Mutating a helical minibinder against an ABM domain-containing protein

Target, an ABM domain-containing protein: MITIIAKCTAKKDSVDDLPELALELVQSSRKEAGNLSYDFYQDITFPEKFTFIECWKDSAAIDSHNATPHFNHFVEKTGQIFAGPLDIALFRKLT

Starting binder, 77 residues: SVEEEEKREAVRALREMRERYREFARENPEEVNKEDAEHFLNLLEEYAELVKSGDLTPKSAFIYIMNFAKWIAANRR

This is the structural model for those sequences.
């Protein structure tokens, strides 16, 4: 079981656009057999900062996710929206 | 085994990319955002360790790194 925390920052003029783009990604990712959870958050203090928190069965499930149209479309569509690169980190759930 | 060799080759490739980019950034400081470059260098090493431990596959590591590199290139200058 692998947890992914993926952080991104939207450009000021694009803050309101990101949630709608992310909705398709979230809904489609939750349908993948290896997905245990997939959630999208906005920072309470800095509204331009967003976080995905994802839980996957194993590294093979992550491989399948990274090959999907919904993942690759999100990356493509957000290239002009992000003020910084997508920061993807992996964690073991200890509890 | 073939799987262990693939992991070693991927680790080597990620670390070579890290050293080449570090040299490029050092020699061309006006071509890079310093914070983005440091972040990219740290991710290359982090992903090399995750591949070595088997927590991230070579395929996914290269997908993440290439997406980061594409963002840097598109947002340079």

The site combines a target strand (Asp87, Ile88, Leu90, Arg92), the preceding loop around Pro85, and a helical surface carrying Asp63, Asn66 and Val75. The binder lays helix 2 against the strand and helix 3 across the helical surface and loop. All structures and binding effects here are computed rather than measured.

Each trial mutates the template, the best design so far. Target residues are identified as such; all others are the binder's.

1. A48V/S60T is expected to reduce affinity sharply. Thr60 keeps serine's hydrogen bonds to target Asp63 and Asn66, and position 48 stays off the interface, although Tyr64 loses its bond to target Asn66. The contacts explain little; β-branched side chains may sit poorly in these helices.

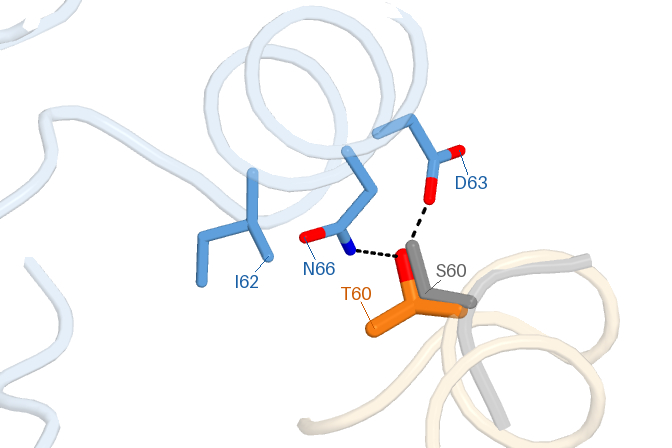
S60T beside target Ile62, Asp63 and Asn66, with the old side chain gray, the new one orange and target residues blue. Here and below, any dashes link polar atoms that lie close in one sampled model; a bond that most other predictions lack is treated as absent in the text.

2. L43R/L50F leaves predicted affinity essentially unchanged and is not kept. Leu43 only grazes the strand, whereas Arg43 forms a salt bridge with target Asp87, bonds to the target Ile88 backbone and touches target Ala89. Phe50, like leucine, rests on target Leu90. His39 stops packing against target Asp87, perhaps offsetting the gains.

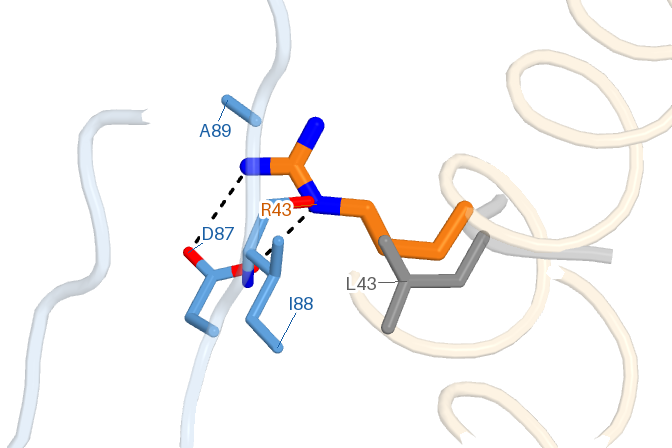
L43R with target Asp87, Ile88 and Ala89.

3. L50V/T57R is predicted to be tolerated, without displacing the template. The shorter Val50 no longer reaches target Leu90. Arg57 trades threonine's hydrogen bond to target Asp63 for one to target Ser59, while Ile63 leaves target Asn66. Gains and losses may cancel.

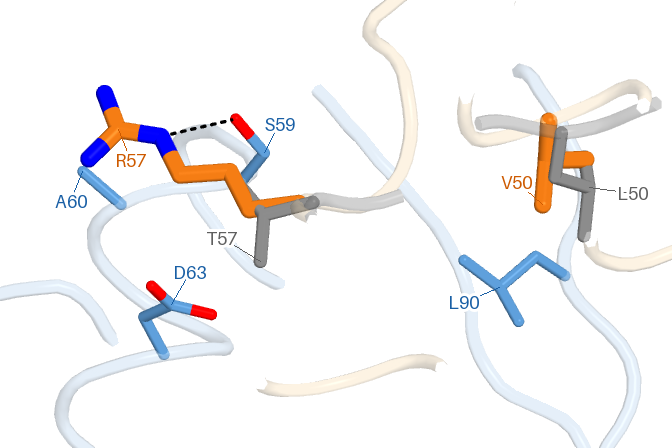
T57R and L50V with target Ser59, Ala60, Asp63 and Leu90.

4. With D36E/L43N, predicted affinity increases greatly, and this becomes the template. Asn43 hydrogen-bonds to target Asp87, while position 36 gives up a glancing contact with target Pro85. Tyr21 and Phe40 settle onto that proline, and Phe40 also meets target Asp87, although Leu56 leaves target Leu90 and Tyr64 leaves target Asn66. A compact amide plausibly suits the carboxylate better than leucine does, but neither mutation is tested alone.

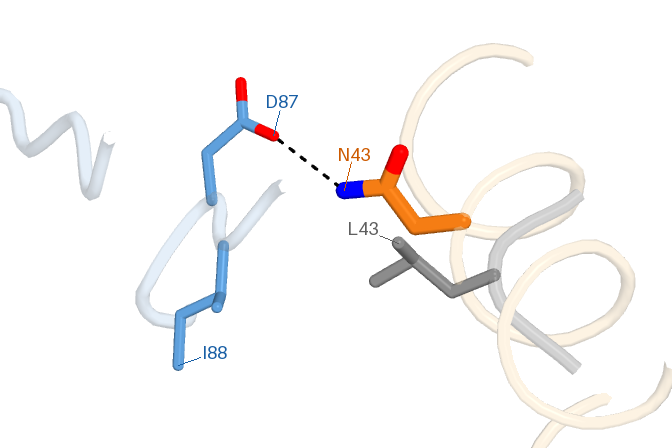
L43N with target Asp87 and Ile88.

5. Y47W/I63L scores below the template. Trp47 preserves tyrosine's packing and backbone hydrogen bond at target Ile88, and Leu63 adds target Ala67 to the existing contact with target Asn66. Tyr21 comes off target Pro85, but with contacts gained elsewhere, the cause is unclear.

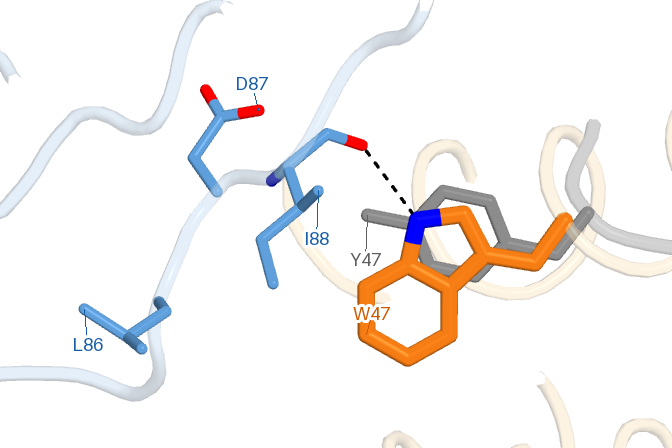
Y47W with target Leu86, Asp87 and Ile88.

6. Y47N/W71V is predicted to be severely damaging. Asn47 loses tyrosine's hold on target Ile88. Trp71 spans target Gly79 and Ala83 through Pro85, bonding to the backbone of target Phe82 and Gly84; valine retains only packing on target Gly84 and Pro85. Both sites probably reward a large ring bearing a hydrogen-bond donor, though their shares cannot be separated.

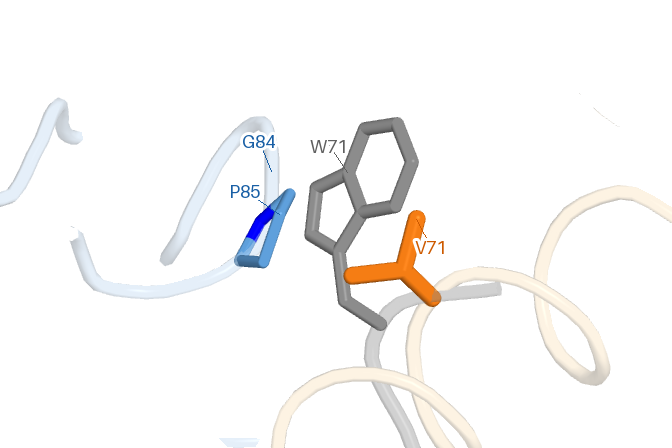
W71V with target Gly84 and Pro85, the old binder overlaid on the new pose.

7. N42E/N43L is expected to reduce affinity. Position 42 makes no lasting contact either way, while restoring Leu43 removes the hydrogen bond to target Asp87. Tyr21 and Phe40 also disengage, largely reversing trial 4 even though Glu36 remains. This points to Asn43 as the useful change, although Glu42 could carry its own cost.

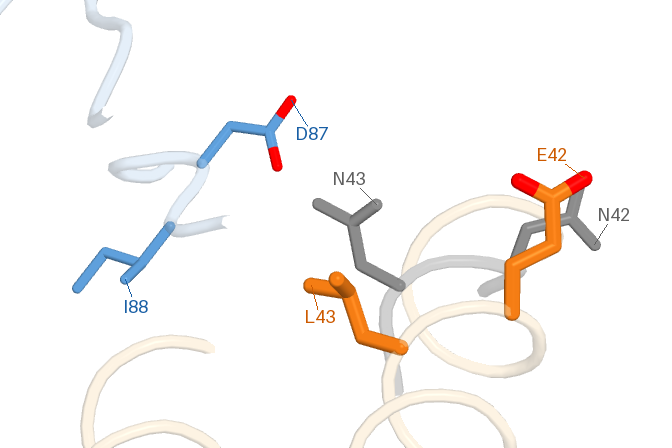
N43L and N42E with target Asp87 and Ile88.

8. Predicted affinity decreases with Y21D/K59N. Asn59 hydrogen-bonds to target Asp63, which lysine only brushes, but Asp21 loses the ring's contact with target Pro85. Phe40's packing and Asn43's bond to target Asp87 also disappear, suggesting that this cluster outweighs the new bond.

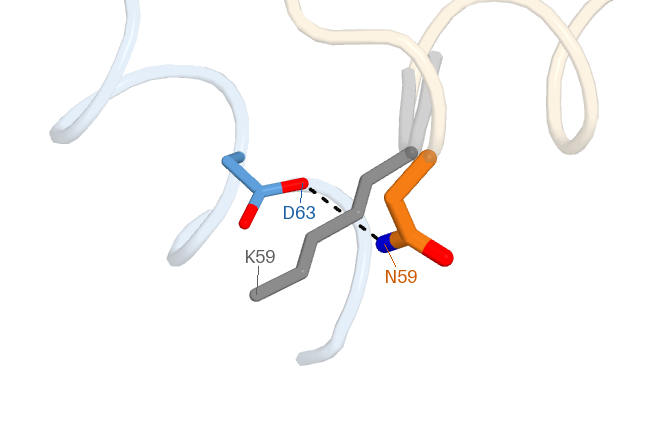
K59N with target Asp63.

9. F40N/A74R scores below the template. Asn40 surrenders most of phenylalanine's packing on target Pro85 and Asp87. Arg74 gains a salt bridge to target Glu76 but lacks alanine's backbone hydrogen bond to target Gln80. The new charge pair apparently cannot cover these losses.

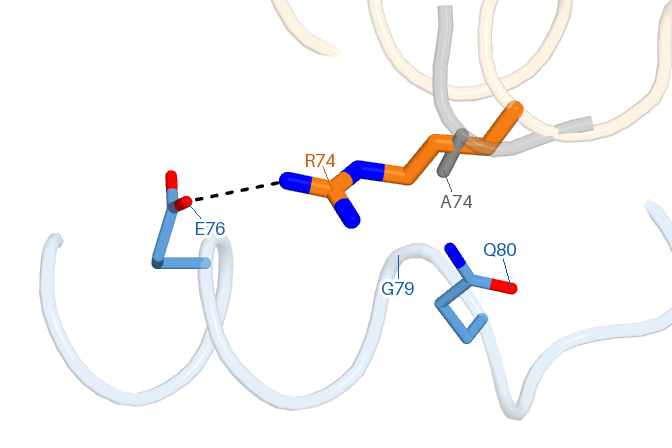
A74R with target Glu76, Gly79 and Gln80.

10. F40Y/I63N scores about level with the template, which stays. Tyr40 keeps the aromatic packing and adds a bond to the target Pro85 backbone, while Trp71 loses its bond to target Gly84. Asn63 lies against target Asn66 as isoleucine does, so this position may not need a hydrophobic residue.

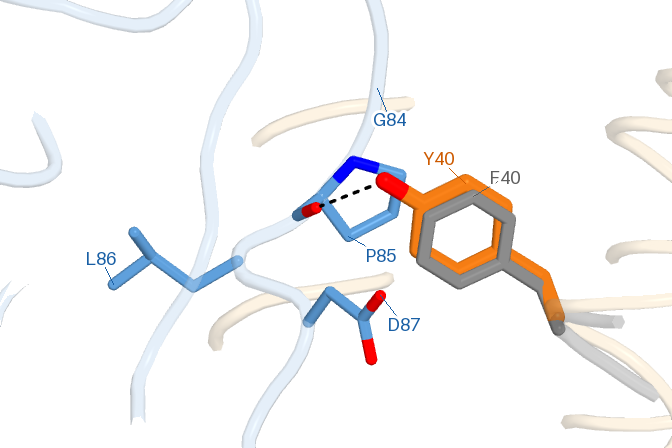
F40Y with target Gly84, Pro85, Leu86 and Asp87.

11. F68H/A74E is predicted to be damaging. His68 still touches target Pro85, but Tyr21 and Phe40 withdraw from it. Glu74 only skims target Gly79 and Gln80, losing alanine's packing and backbone bond. Greater polarity at either position may loosen the fit around the loop.

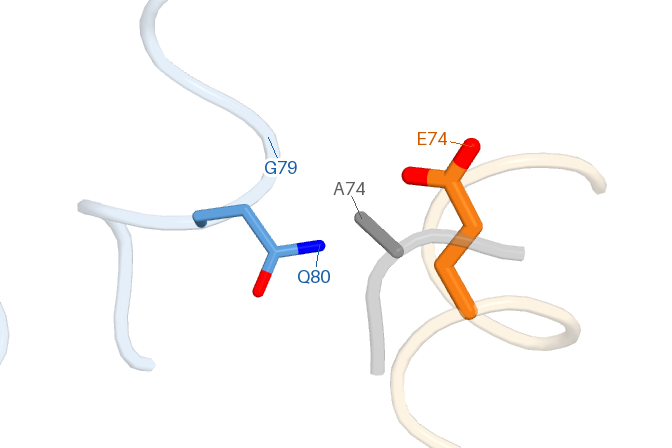
A74E with target Gly79 and Gln80.

12. For Y64F/N75L, predicted affinity decreases. Phe64 keeps the contact with target Ile88 and adds target Leu90. Leucine's side chain cannot reproduce Asn75's hydrogen bonds to target Lys11 and the target Gly79 backbone, which seems the likelier source of the loss.

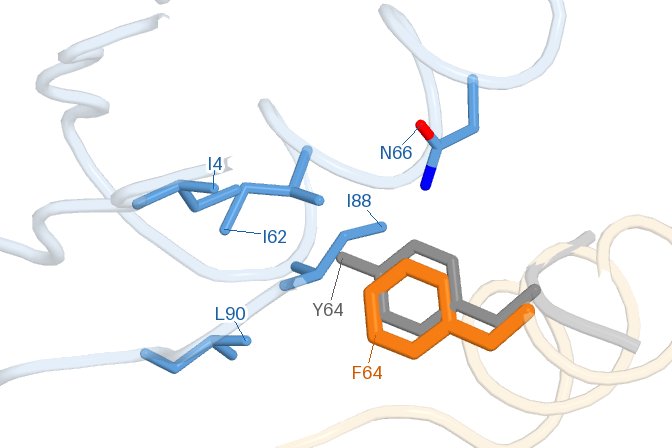
Y64F with target Ile4, Ile62, Asn66, Ile88 and Leu90.

13. D55E/A74T is expected to reduce affinity. Glu55 preserves the salt bridge to target Arg92. Thr74 touches target Gln80 but gives up alanine's backbone bond to it and the packing on target Gly79. Every replacement of Ala74 has accompanied a decline, suggesting that a small residue fits best, though none is isolated.

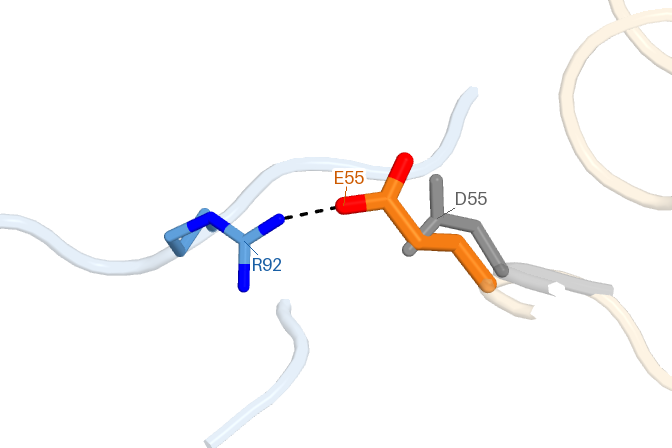
D55E with target Arg92.

14. F40L/T57R scores below the template. Leu40 still meets target Pro85 and Asp87, and Arg57 replaces threonine's hydrogen bond and packing at target Asp63 with a salt bridge. Ser60 loses its bond to target Asn66. Since Arg57 is tolerated in trial 3, the missing ring may matter more, although the backgrounds differ.

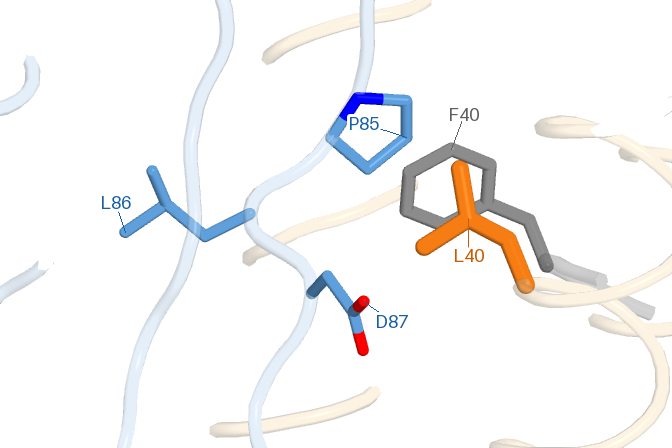
F40L with target Pro85, Leu86 and Asp87.

15. Predicted affinity decreases steeply with D55L/F68N. Leu55 exchanges the salt bridge to target Arg92 for contact with target Ile2. Asn68 still reaches target Pro85, but Tyr21 and Phe40 leave it, and His39 loses its bond to target Asp87. Both the lost charge pair and the thinner aromatic cover may contribute.

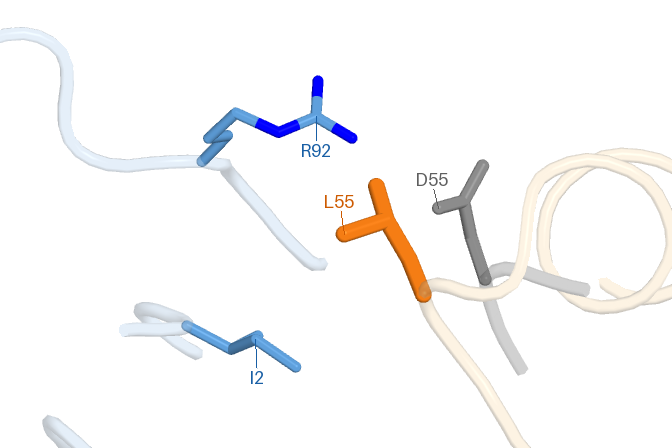
D55L with target Ile2 and Arg92.

16. K59Y/N67M is expected to enhance affinity and becomes the template. Tyr59 lies against target Asp63 and Ala67, where lysine makes little contact. Asn67 touches only target Val75, whereas Met67 reaches among target Phe71, Val75, Leu86 and Ile88. A flexible nonpolar chain plausibly suits this hydrophobic patch, though either mutation could supply the gain.

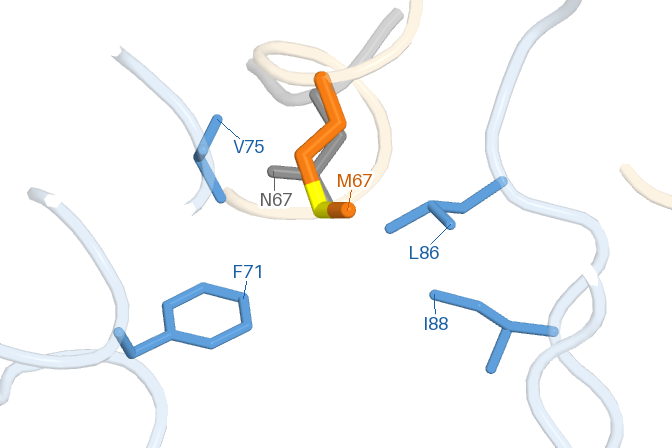
N67M with target Phe71, Val75, Leu86 and Ile88.

The best design carries D36E/L43N/K59Y/N67M, has a confidently modelled interface and scores far above the start: SVEEEEKREAVRALREMRERYREFARENPEEVNKEEAEHFLNNLEEYAELVKSGDLTPYSAFIYIMMFAKWIAANRR

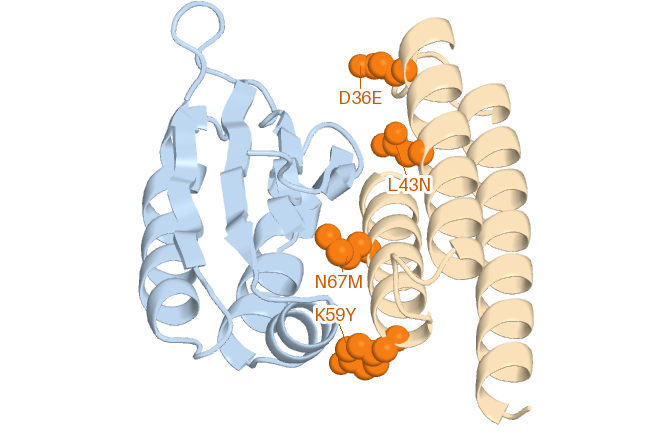
The final complex, with the target pale blue, the binder pale orange and side chains that differ from the start as orange spheres.

The predictions favor aromatic cover over the target's Pro85 loop, supplied by Tyr21, Phe or Tyr at 40, Phe68 and Trp71. Along the strand, they favor His39 and a compact amide at 43 facing target Asp87, Tyr47 and Tyr64 against target Ile88, and an acidic residue at 55 paired with target Arg92. On the helical surface, the preferred design combines Met67 in the hydrophobic patch, Tyr59 over target Asp63 and Ala67, and the small hydroxyl residues Thr57 and Ser60 bonding to target Asp63. A small Ala74 and a polar Asn75 hold the edge near target Gln80 and Lys11.

Because the mutations come in pairs, these individual preferences are inferences. The predictions argue against shrinking the aromatics, removing the charge at 55, enlarging Ala74, putting leucine at 43 or 75, or combining Val48 with Thr60. They also give no reason to trade close packing for an extra salt bridge.